# Nanobody mutations at the surface of a HicB antitoxin

The target was the HicB family antitoxin of a Chromatium okenii toxin-antitoxin system.

Target sequence: MNTMIYRGYTAHVEYDERDQILFGRVLGIKAIIGFHGETVAELRQDFENAIDFMIEDCHKNGKNPEQPVDGKIMLDVPPEVHGAVLVAVQTAGTSLNQWAAKEPLIYLMFSTLPF

Starting nanobody (both chains numbered sequentially): QVQLVESGGGLVQAGGSLRLSCAASERTFGLFIMGWFRQAPGKEREFVAAIRLKSGRTDYADSVKGRFTISRDNNKNTISLQMNSLKPEDTAVYYCAAKELIFTGSGVQREIHWGQGTQVTVSS

Every structure and change in binding described here was computed by a predictive model, not measured.

1. The first step was G105M+R110D, in the binder's CDR3 loop. G105 made a backbone hydrogen bond to target R25, while R110 formed a salt bridge with target D19 and lay against the like-charged target R18. Predicted affinity decreased, and the starting design was retained. M105 touched target I32 without the hydrogen bond, and D110 sat near target D16 and D19, which probably repelled it.

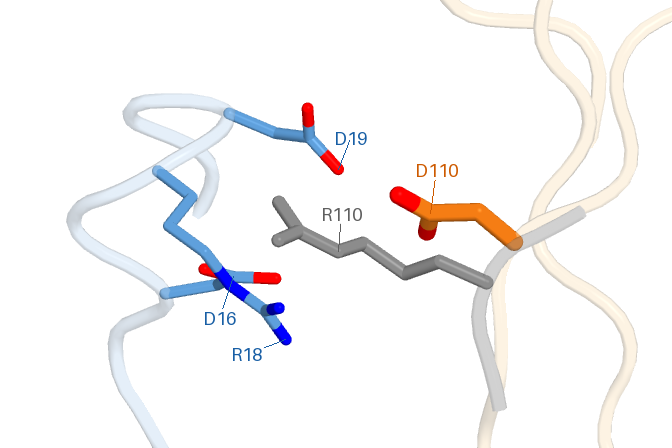
R110D near target D16, R18 and D19, with the old side chain gray, the new one orange and target residues blue. In every panel, a dashed line is a polar contact in that particular model; some don't hold up in repeat predictions, and the text doesn't count them.

2. V108T+R110I changed CDR3 where V108 rested on target F23 and R110 met target R18 and D19. The pair increased predicted affinity and gave the best design so far. T108 still touched target F23, and I110 packed against target D16 and D19. Removing a positive charge beside target R18, without adding a negative one, may have outweighed the lost salt bridge, although neither mutation was tested alone.

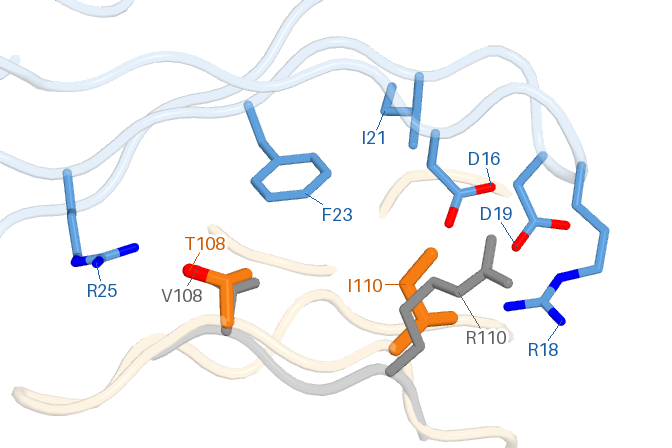
V108T+R110I with target D16, R18, D19 and F23.

3. F32Y+F103Y added hydroxyls to two binder rings: F32 in CDR1, against target D19 and I21, and F103 in CDR3, against target G34 and F35. Predicted affinity was about the same, and neither was kept. Both rings held their packing, while Y32 hydrogen-bonded to target D19, and Y103 to target H36 and the F35 backbone. These bonds may only have replaced bonds to water.

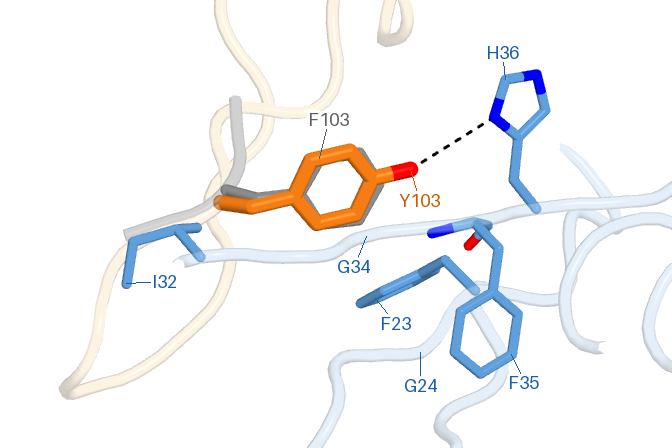
F103Y with target G34, F35 and H36.

4. K54R+I110Y came next. K54, in CDR2, touched target H36, bonded to its backbone and paired with target D46; I110 lay on target D16 and D19. A decrease in predicted affinity followed, and the variant was dropped. R54 kept the lysine's contacts and added a hydrogen bond to target H36, while Y110 bonded to target D16 and D19. Stripping water from those acids may have cost more than the bonds returned.

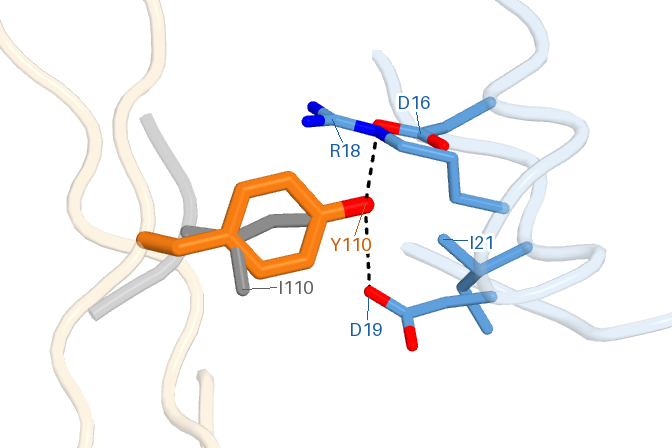
I110Y with target D16, R18 and D19.

5. G107Y+I110N replaced a CDR3 glycine that grazed target R25 and the isoleucine on target D16 and D19. Predicted affinity decreased sharply, so both were discarded. Y107 gained no real contact, and N110 exchanged packing for hydrogen bonds to the two acids. Position 110 perhaps preferred a nonpolar side chain, though a ring at 107 could also have disturbed the loop.

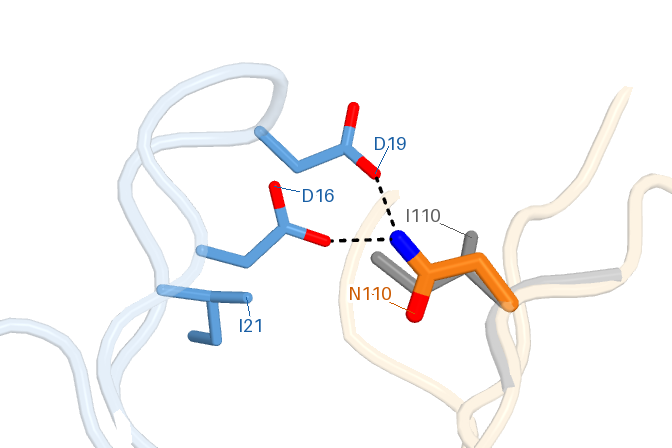
I110N with target D16, D19 and I21.

6. F103V+T104I+S106D altered the middle of CDR3. F103 covered target G34 and F35, T104 brushed target R25 and I32, and S106 just reached target R25. The set was rejected after a large decrease in predicted affinity. V103 touched target R25 and I32 instead, I104 had no stable partner, and D106 made a backbone bond to target R25. Uncovering the target strand at G34 was a plausible cost.

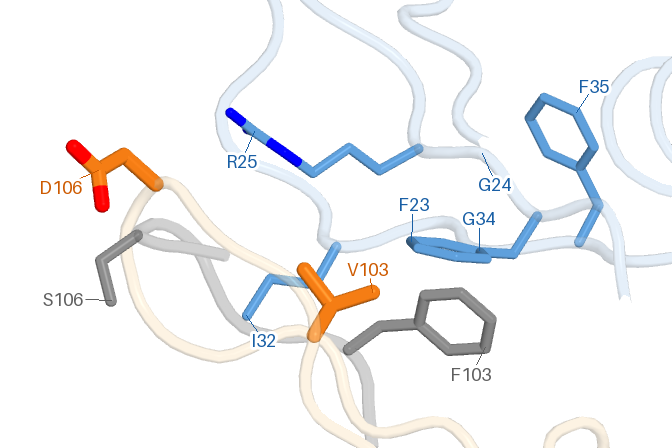
F103V+S106D with target R25, I32, G34 and F35.

7. K54R+F103W enlarged the lysine beside target H36 and D46 and the ring over target G34 and F35. Predicted affinity increased, and both mutations were carried forward. R54 again added a hydrogen bond to target H36, while W103 spanned target G34, F35 and H36 and bonded to the target G24 backbone. Glycine leaves a strand's face open, which probably suited the broad indole, but the two contributions were not separated.

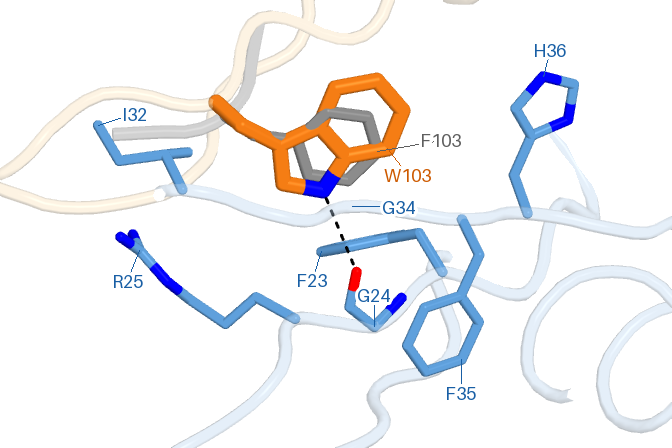
F103W with target G24, G34, F35 and H36.

8. In F32L+S106T, the outgoing phenylalanine lay against target D19 and I21, and the serine skimmed target R25. Predicted affinity decreased greatly, leaving step 7 as the best design so far. The binder could not be placed reliably, so no new contacts could be read. Leucine may have been a poor substitute for a flat ring.

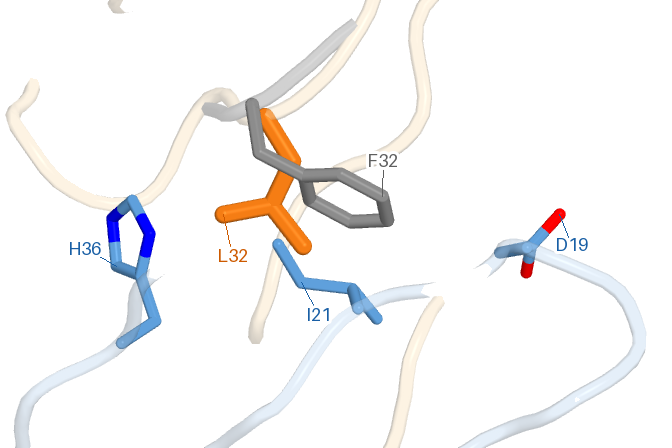
F32L laid onto the earlier design's pose, with target D19, I21 and H36.

9. G30I+W103F changed a CDR1 glycine at the edge of target H36 and the tryptophan contacting target G24 and G34 through H36. This decreased predicted affinity and was not retained. I30 packed against target H36, but binder F29 lost its contacts with target F35 and H36. F103 touched target F23, R25, G34 and F35, yet lacked the bond to G24. Either loss could have contributed.

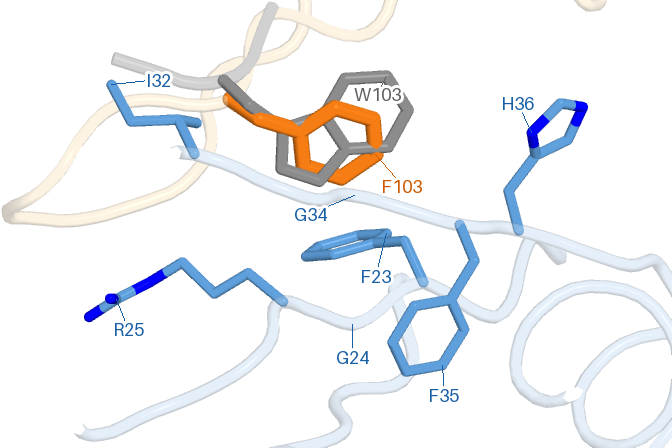
W103F with target F23, G24, R25, G34 and F35.

10. K99T+I110Y involved two CDR3 residues at the acidic patch: K99 formed a salt bridge with target D19, and I110 touched target D16 and D19. A steep decrease in predicted affinity ruled the pair out. No dependable binding pose emerged. Threonine could not supply the lysine's charge, a likely cost, although I110Y had also accompanied the decrease in step 4.

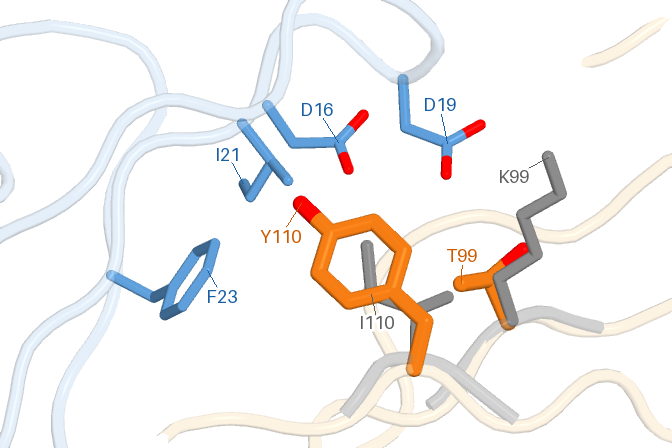
K99T+I110Y overlaid on the earlier design's pose, with target D16 and D19.

11. G30N+R57D+S106Q spanned all three loops. G30 and S106 lightly touched target H36 and R25, respectively, and R57 in CDR2 hydrogen-bonded to target Q20. Predicted affinity decreased strongly, and none was adopted. The modelled placement was too uncertain to show why. Since R57 had paired with target E38 in the starting design, an aspartate there may have been repelled.

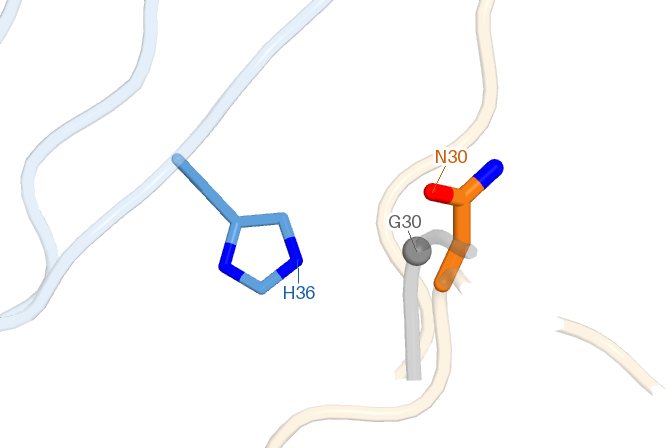
G30N superimposed on the earlier design's pose, beside target H36.

12. F29S+G105E replaced a CDR1 residue that packed against target F35, H36 and D46, and a glycine in slight contact with target R25 and I32. Predicted affinity held roughly steady, so the step 7 design remained. S29 preserved a backbone bond to target H36, and E105 gained one to target R25 as binder G107 lost its own. The ring at 29 appeared dispensable.

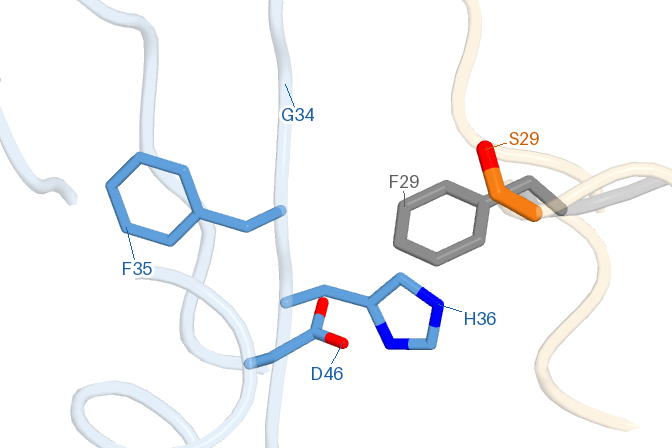
F29S with target F35, H36 and D46.

13. F32W+R54F changed the ring on target D19 and I21 and the arginine bonded to target H36 and D46. The result was a large decrease in predicted affinity, and the pair was set aside. W32 kept the same partners. F54 lay along target H36, G37, E38 and E42 without hydrogen bonds or a salt bridge, probably a poor trade on this acidic surface, though W32 may have contributed too.

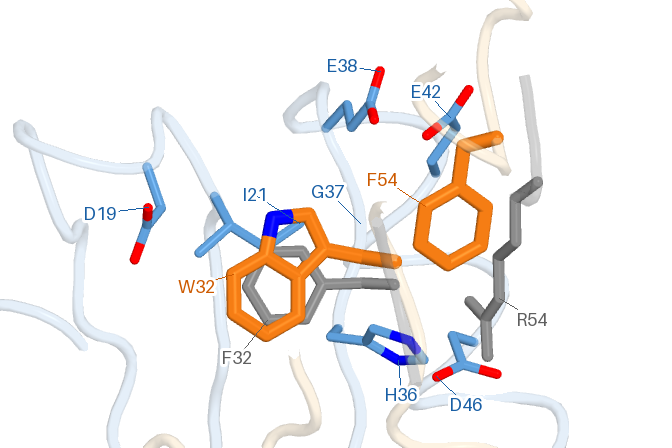
F32W+R54F with target D19, I21, H36, E38 and D46.

14. G30A+T104R altered the glycine bordering target H36 and a threonine that now made a backbone bond to target R25. Predicted affinity decreased sharply, and neither was kept. A30 and R104 made much the same contacts as their predecessors. Binder F29 lost its packing, but step 12 had tolerated that, so the contacts did not explain the result.

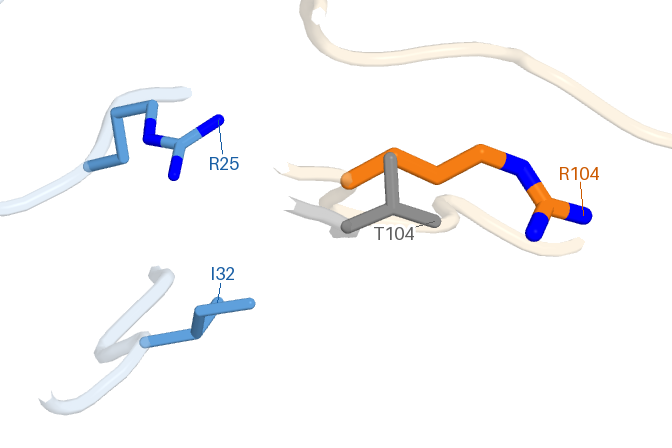
T104R with target R25 and I32.

15. F32Y+G107D revisited the ring against target D19 and I21, along with a glycine whose backbone bonded to target R25. With predicted affinity essentially unchanged, the best design so far stood. Y32 kept its packing and hydrogen-bonded to target D19, whereas D107 only grazed target R25. As in step 3, binder I110 lost contact with target D19, so gains and losses may have cancelled.

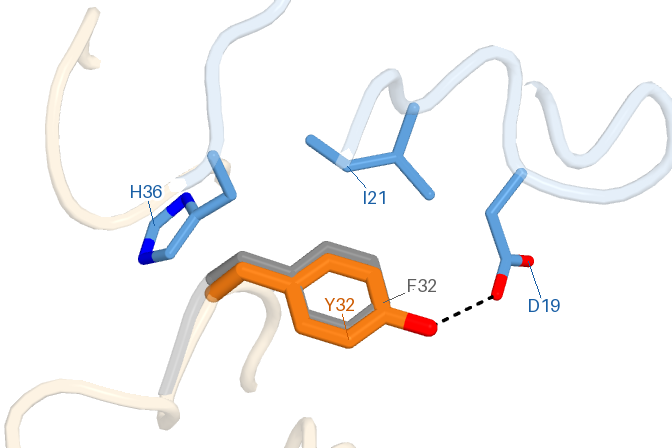
F32Y with target D19, I21 and H36.

16. F29E+L101I exchanged the ring on target F35, H36 and D46 and a CDR3 leucine on target F23 and H36. Predicted affinity hardly moved, and the mutations were not carried forward. E29 retained the backbone bond to target H36, and I101 kept both of the leucine's partners. Backbone bonding at 29 and aliphatic packing at 101 seemed sufficient.

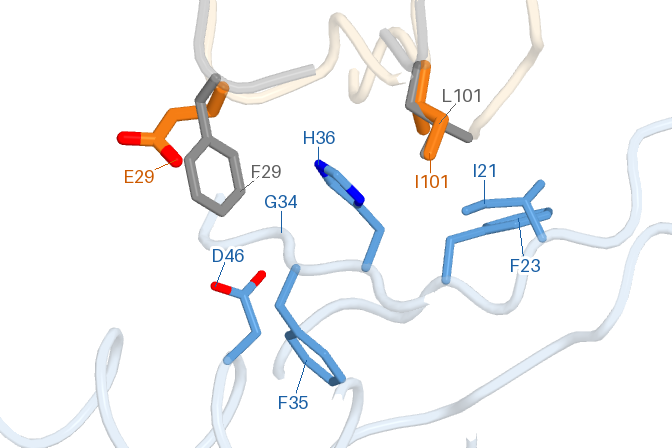
F29E+L101I with target F23, F35, H36 and D46.

17. F32V+T108Y shrank the residue on target D19 and I21 and enlarged the one on target F23. Predicted affinity decreased by a wide margin, and the variant was discarded. There was no trustworthy pose to inspect. Losing the ring at 32, as in step 8, or crowding target F23 could have been responsible.

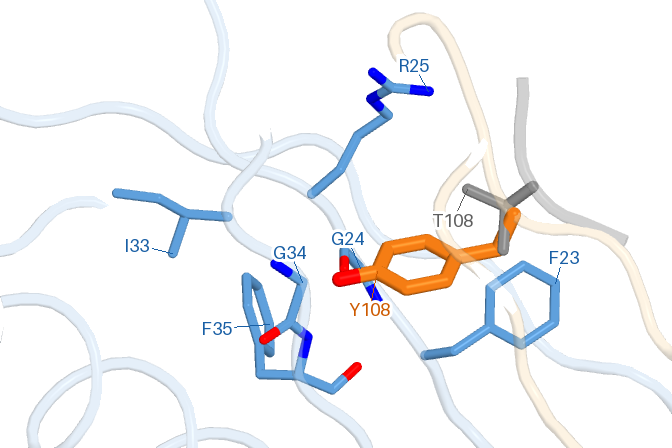
T108Y laid onto the earlier design's pose, with target F23, G24 and R25.

18. F29S+G105L+G107R replaced the ring on target F35, H36 and D46 and two glycines: G105 brushed target R25 and I32, and G107 made a backbone bond to target R25. Predicted affinity increased, and all three were kept. S29 held its backbone bond to target H36, while R107 scarcely touched target R25. L105 packed against target K30 and I32, and both it and binder S106 made backbone bonds to target R25. This added packing plausibly helped, although no mutation was isolated.

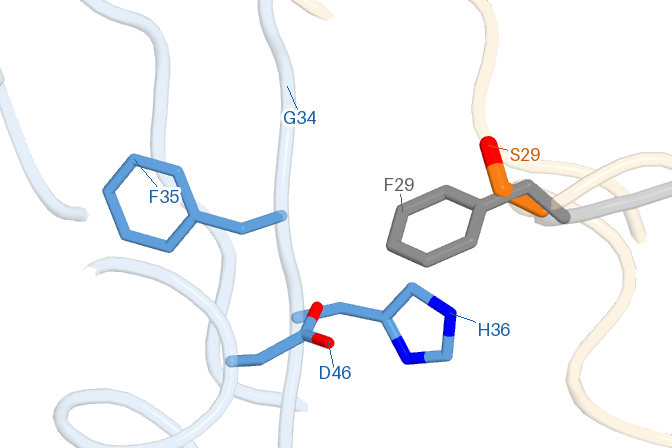
F29S with target G34, F35, H36 and D46.

The best design overall came from step 18 and carried F29S+K54R+F103W+G105L+G107R+V108T+R110I. Its interface was modelled with confidence, and its predicted affinity was far above that of the start.

Final sequence: QVQLVESGGGLVQAGGSLRLSCAASERTSGLFIMGWFRQAPGKEREFVAAIRLRSGRTDYADSVKGRFTISRDNNKNTISLQMNSLKPEDTAVYYCAAKELIWTLSRTQIEIHWGQGTQVTVSS

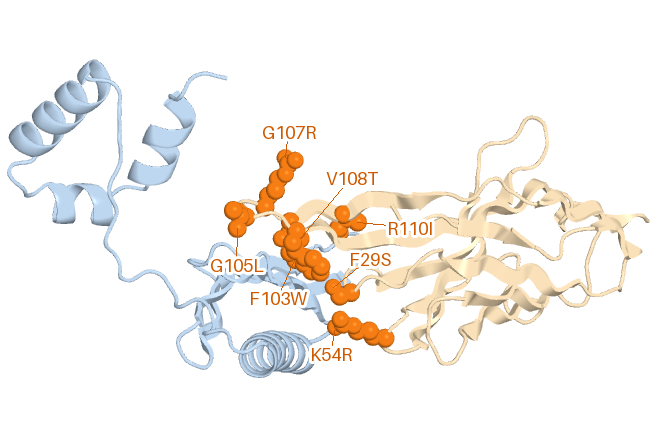
The final complex, with the target pale blue, the binder pale orange and side chains that differ from the start as orange spheres.

Because mutations came in groups, the preferences of single positions remained inferences. Along the target's strands, the predictions favored tryptophan at binder position 103, covering target G34 through H36, with leucine or isoleucine at 101 and a small residue such as threonine at 108 against target F23. Leucine at 105 extended the packing to target K30 and I32. Backbone bonds held target R25 and H36, and the side chain at binder position 29 could vary.

Around target D16 and D19, the predictions favored phenylalanine or tyrosine at binder position 32, lysine at 99 and isoleucine at 110. In CDR2 they favored arginine at 54, paired with target D46, while the unchanged binder R52, S55 and R57 engaged target E38. The changes to avoid, on these predictions, were acids facing the target's acids, loss of the positive charge at 54 or 99, aliphatic replacements at 32 or 103, polar residues at 110 and substitution of binder G30. Extra hydrogen bonds alone did not reliably increase predicted affinity.